The target is a phage major tail protein of the TP901-1 family, from Bacillales, possibly just one domain of it.

Target sequence: MAKGVNFLLFVNTGTDAVPTWTKVAGQKGGTLTREYDTIDVTSKDNMGWNDEEYGNASWSIEADGLLVEDDAGFLALEAAFEGAEYVKVRFQTQAGNNYEGSAIISDFSVEAPYDDSATYSLTLNGKGAYTKTVTP

Starting binder sequence: SEIPVEHDLKGLDEDVKEEIVDKAKEVLEGELSLTSFFNDIQDEVEDLDSVEVGLKRKNGKKYLSVKIEADGRVFRLRAKQ

Every structure and binding outcome here is a computer prediction, not a measurement.

## Variant 1

In the starting binder, the initial template, Ser33 grazes the target's Glu78 and Val53 forms a backbone hydrogen bond with the target's Val110. What does S33A/V53F do?

Predicted binding is greatly reduced, so the template stays. Phe53 keeps the backbone bond and presses against Val110, but binder Phe38 loses contact with target Val110 and Glu111, and binder Thr35 loses its hydrogen bond to Glu78. The new ring may crowd the binder's helix away, though Ala33 could contribute.

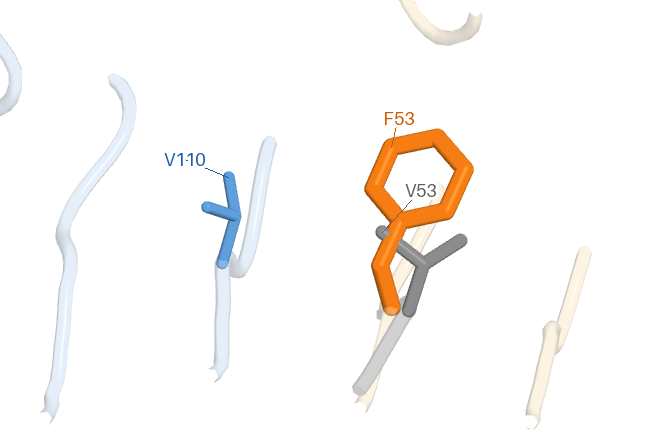
V53F beside target Val110, with the old side chain gray, the new one orange and target residues blue. Dashes in these pictures mark polar contacts in a single prediction; some don't hold up in repeat predictions, and the text doesn't count them.

## Variant 2

Binder Gln42 brushes target Ala112, Asp49 pairs its backbone with target Tyr114, and Ser50 lightly contacts the target from Ala112 to Tyr114. How does Q42T/D49R/S50Y compare?

It ranks higher and becomes the template. Tyr50 lies against target Glu111 and Ala112 and hydrogen-bonds to Glu111. Arg49 keeps the backbone pairing, while Thr42 makes no lasting contact. Tyrosine's added surface and hydroxyl plausibly help, as might removing a negative charge near an acidic target, but the effects cannot be separated.

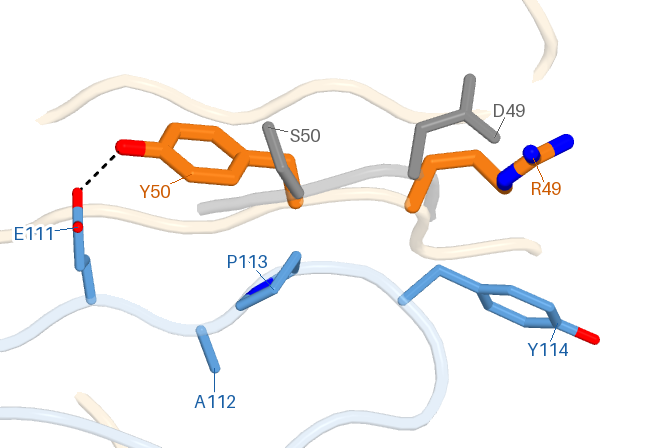
S50Y and D49R with target Glu111, Ala112, Pro113 and Tyr114.

## Variant 3

On the binder's second helix, Leu34 contacts target Phe108 and Ser109, Thr35 touches Glu69 and hydrogen-bonds to Glu78, and Phe38 covers Val110 through Ala112, plus Ala118. What follows from L34Y/T35S/F38Y?

This variant ranks far lower and is dropped. No reliable bound arrangement emerges, so its contacts are unknown. Perhaps the tyrosines bring too much bulk and polarity to a largely nonpolar patch.

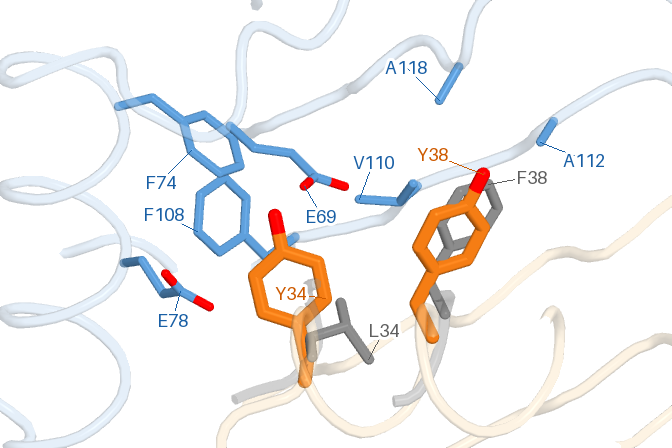
L34Y and F38Y near target Glu78, Phe108, Val110 and Ala112.

## Variant 4

Binder Phe38 rests on the target around Val110, while Leu55, in the second strand, touches target Phe81 and pairs its backbone with Phe108. How does F38L/L55A fare?

Predicted binding is improved, and both mutations enter the template. Leu38 still covers target Val110 through Ala112 but no longer reaches Ala118, and Ala55 retains leucine's contacts. Binder Leu34 loses target Ser109, and binder Tyr50 loses Ala112. These losses do not explain the gain, though smaller side chains may let the surfaces settle together more comfortably.

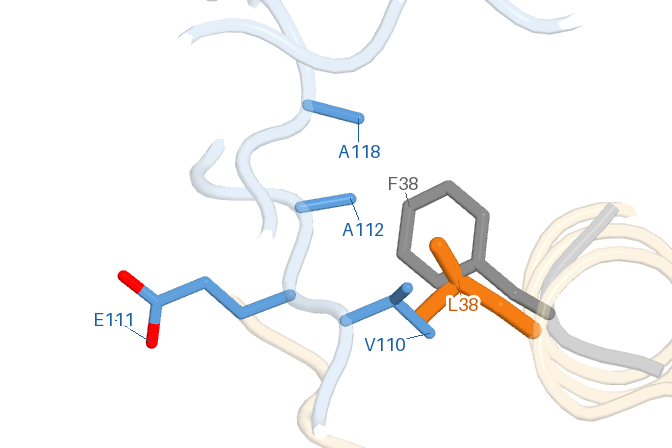
F38L with target Val110, Glu111, Ala112 and Ala118.

## Variant 5

Binder Arg49 lies against target Tyr114 and pairs with its backbone, and Lys56 forms a salt bridge with target Asp107. Does R49K/K56R make a difference?

Predicted binding is essentially unchanged, and the template stays. Lys49 and Arg56 reproduce the earlier contacts, probably because each remains long and positively charged.

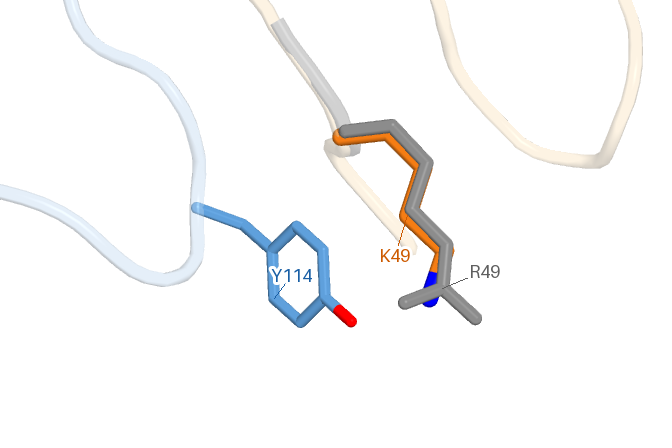
R49K beside target Tyr114.

## Variant 6

Binder Leu38 spans target Val110 through Ala112, Val51 pairs its backbone with Ala112, and Glu52 touches the like-charged Glu111. What is the effect of L38I/V51I/E52Q?

The variant is predicted to bind more weakly and is set aside. Ile38 reaches only target Val110, Ile51 keeps the backbone bond, and Gln52 merely skims Val110 and Glu111. Isoleucine branches nearer the backbone than leucine and may fit this patch less well. Lost packing seems to outweigh any relief of charge repulsion.

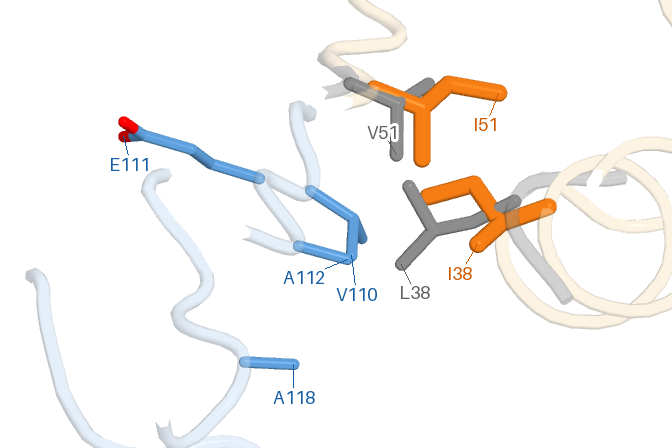
L38I and V51I with target Val110, Glu111, Ala112 and Ala118.

## Variant 7

Binder Leu34 nestles against target Phe81 and Phe108, while Tyr50 hydrogen-bonds to Glu111 and touches Pro113. Where does L34F/Y50H rank?

It ranks lower, leaving the template in place. His50 preserves tyrosine's contacts. Phe34 adds contacts with target Glu78 and Val110, including a backbone hydrogen bond to Glu78, but binder Thr35 loses its own bonds to that glutamate. The larger ring may shift the helix, so extra contacts need not mean a better fit.

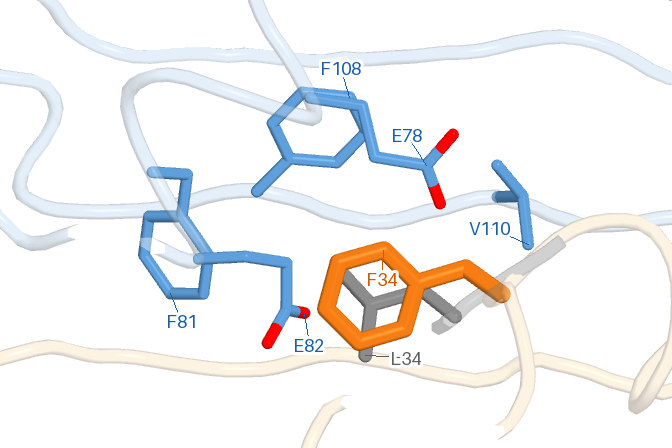
L34F among target Glu78, Phe81, Glu82, Phe108 and Val110.

## Variant 8

Binder Thr35 touches target Glu69 and hydrogen-bonds to Glu78, Glu52 sits against Glu111, and Lys56 forms a salt bridge with Asp107. What happens with T35I/E52Y/K56V?

Predicted binding is reduced, and the template is retained. Ile35 touches target Glu69, Phe74 and Glu78 without hydrogen bonding. Tyr52 lies on Ser109 and Glu111, and Val56 contacts Asp107 with no salt bridge. Leaving these acidic target residues without polar partners is a plausible cost.

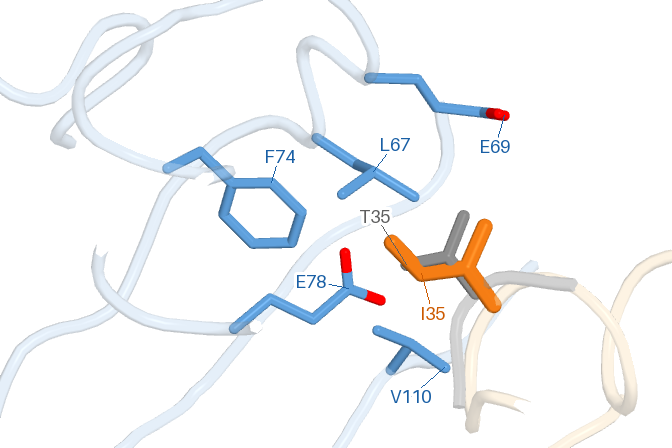
T35I with target Leu67, Glu69, Phe74, Glu78 and Val110.

## Variant 9

Binder Asn39 hydrogen-bonds to target Glu69, while Glu52 and Lys56 meet Glu111 and Asp107, respectively. How does N39Y/E52M/K56Q compare?

It ranks about level with the template, which stays. Tyr39 keeps the hydrogen bond and leans on Glu69, while binder Thr35 loses that contact. Met52 still touches Glu111, and Gln56 hydrogen-bonds to Asp107. A neutral hydrogen bond donor at position 56 may therefore substitute for the charge.

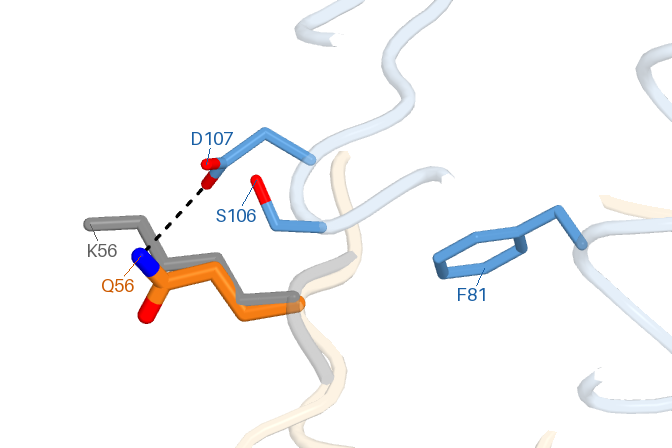
K56Q with target Phe81, Ser106 and Asp107.

## Variant 10

Glu29, in the binder's first helix, has no lasting target contact. In its loops, Ser33 touches target Glu78 and Leu48 grazes Tyr114. What does E29R/S33T/L48F do?

The variant is predicted to bind more tightly and becomes the template. Phe48 now rests against Tyr114, Thr33 keeps the Glu78 contact, and Arg29 still makes no persistent contact. Aromatic packing is the most visible explanation, although the charge reversal might also suit the acidic target.

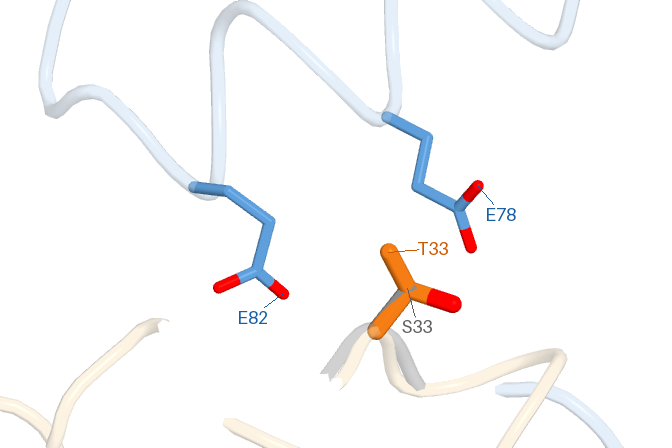
S33T near target Glu78 and Glu82.

## Variant 11

Binder Phe48 and Arg49 both lie against target Tyr114, with Arg49 also hydrogen-bonding to it, and Glu52 touches Glu111. What comes of F48S/R49K/E52D?

Predicted binding is reduced, so none of these is kept. Ser48 hardly reaches Tyr114, and Lys49 keeps its packing and backbone pairing but loses the additional hydrogen bond. Asp52 remains against the like-charged Glu111. Since R49K was tolerated in variant 5, the missing ring is a likelier cause.

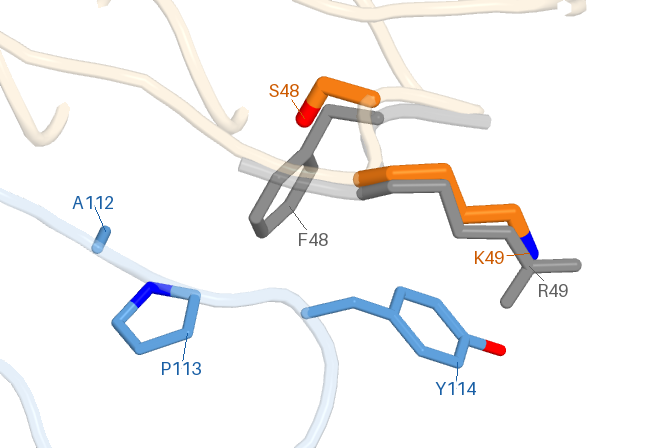
R49K and F48S with target Ala112, Pro113 and Tyr114.

## Variant 12

Along the binder's second strand, Arg49 bonds to target Tyr114 and Glu52 contacts Glu111. How does R49W/E52P fare?

It ranks far lower and is discarded, with no dependable model of the complex. Proline lacks a backbone amide hydrogen and restricts backbone shape, so it probably distorts the strand that pairs with the target. A contribution from bulky Trp49 cannot be excluded.

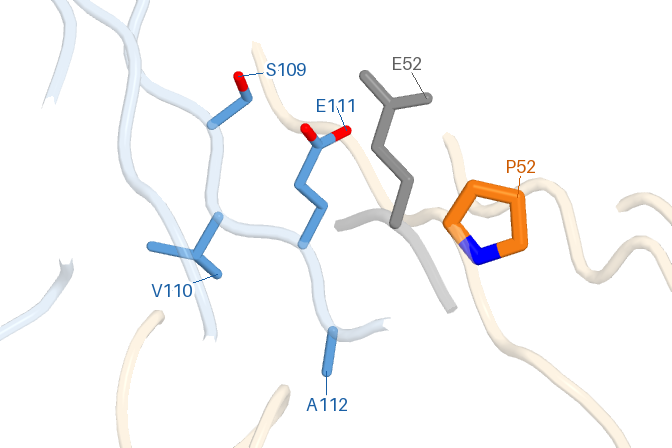
E52P, laid onto the template's pose, beside target Ser109 through Ala112.

## Variant 13

Binder Leu34 contacts target Phe81 and Phe108, while Thr35 touches Leu67 and Glu69 and hydrogen-bonds to Glu78. What is the effect of L34A/T35V?

Predicted binding is about the same, and the template stays. Ala34 only brushes target Val110. Val35 loses the Glu78 bonds but sits against Leu67, Glu69 and Phe74. Its nonpolar packing may offset the losses, and evidently neither Leu34 nor the Thr35 hydrogen bonds are indispensable in this combination.

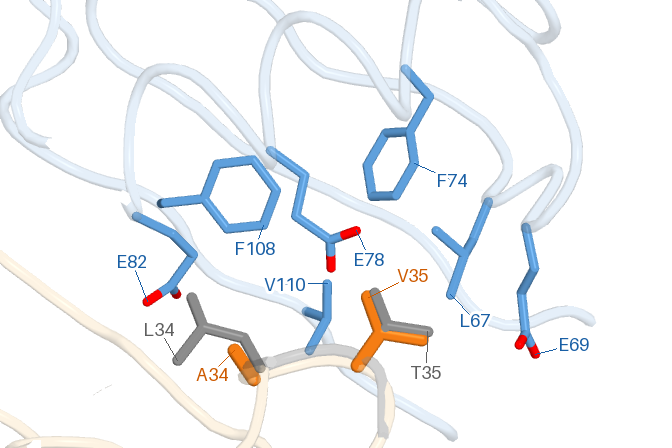
T35V and L34A near target Leu67, Glu69, Phe74, Glu78 and Phe108.

## Variant 14

Binder Arg49 meets target Tyr114 through both backbone and side chain, and Glu52 lies near the negative charge of Glu111. Where does R49A/E52K rank?

It ranks alongside the template and is not adopted. Ala49 keeps only the backbone bond, and Lys52 touches Glu111 without forming a salt bridge. Either both side chains matter little, or removing the repulsion balances the lost arginine contacts.

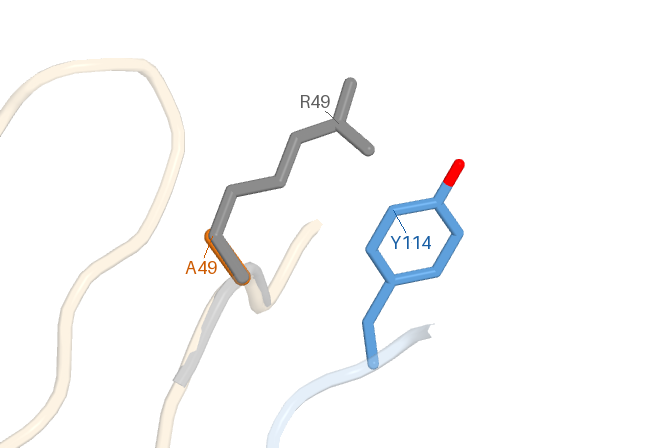
R49A beside target Tyr114.

## Variant 15

Binder Phe48 rests on target Tyr114, and Lys56 lies against Asp107. What follows from F48L/K56V?

The variant is predicted to bind more weakly, so the template holds. Leu48 makes only glancing contact with Tyr114, and binder Arg49 loses its additional hydrogen bond there. Val56 just skims target Phe81, Ser106 and Asp107. The result echoes variants 8 and 11, suggesting value in a ring at 48 and a long polar side chain at 56, though neither is tested alone.

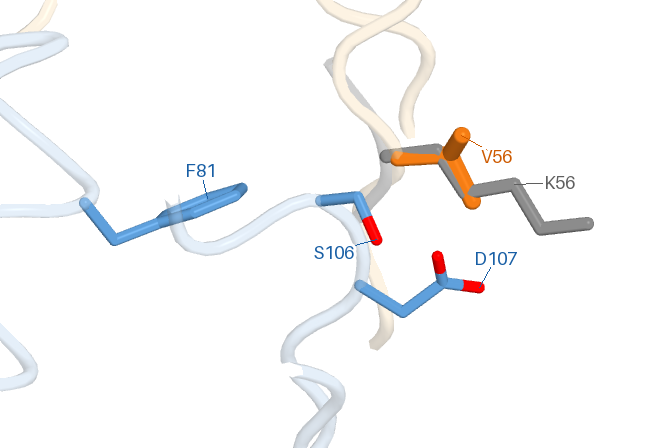
K56V with target Phe81, Ser106 and Asp107.

## Variant 16

Binder Leu34 sits against target Phe81 and Phe108, and Val53 pairs its backbone with Val110. How does L34N/V53L compare?

It ranks lower and is not carried forward. Asn34 only grazes target Glu78, Glu82, Phe108 and Val110, while Leu53 keeps the backbone bond and adds contact with Val110. Because alanine at 34 was tolerated in variant 13, lost packing may not be the whole story. A polar amide beside nonpolar residues, or crowding at 53 as suspected in variant 1, could be responsible.

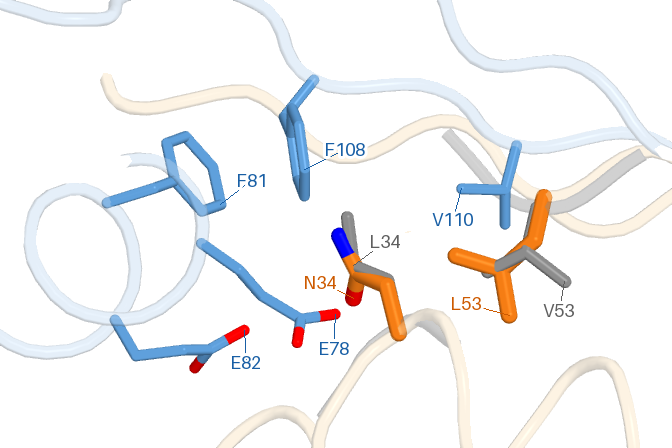
L34N and V53L with target Glu78, Phe81, Glu82, Phe108 and Val110.

## What the predictions favor

The best design is variant 10, which carries E29R/S33T/F38L/Q42T/L48F/D49R/S50Y/L55A. It ranks far higher than the starting binder, and its interface is predicted with confidence.

Its sequence is: SEIPVEHDLKGLDEDVKEEIVDKAKEVLRGELTLTSFLNDITDEVEDFRYVEVGAKRKNGKKYLSVKIEADGRVFRLRAKQ

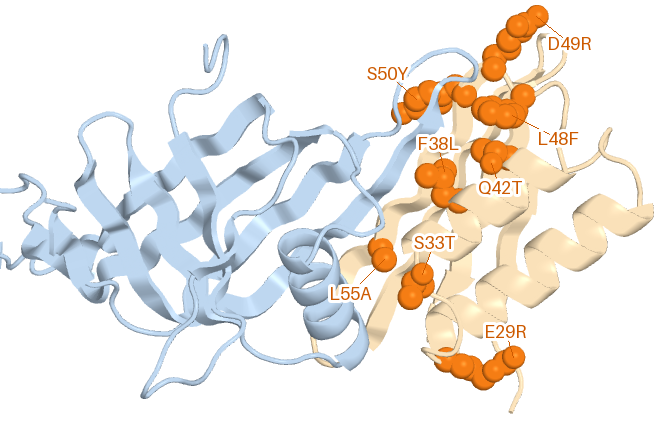
The final complex, with the target pale blue, the binder pale orange and side chains that differ from the start as orange spheres.

The predictions favor a binder strand that runs along the target's strand. Binder positions 49, 51, 53, 55 and 57 pair through their backbones with target Tyr114, Ala112, Val110, Phe108 and Ser106, respectively. Compact side chains suit Val53 and Ala55, and position 49 tolerates arginine, lysine or alanine. At one end, binder Phe48 and Tyr50 offer rings to target Tyr114 and Glu111. At the other, binder Arg57 bonds to the backbone of target Phe81 and Glu82, and binder Lys62 forms a salt bridge with Glu82, though neither was varied. Position 56 appears to prefer lysine, arginine or glutamine opposite target Asp107.

On the binder's helix, the predictions favor leucine at 34 and 38 against the target's nonpolar Phe81, Phe108 and Val110. Position 35 suits threonine, or valine when paired with Ala34, and position 39 supplies a hydrogen bond to target Glu69.

The changes to avoid appear to be proline in the pairing strand, rings at 34, larger residues at 53, valine at 56 and loss of the ring at 48. No variant that removes the negative charge at 52 ranks higher. Because every variant combines mutations, these preferences for individual positions remain inferences.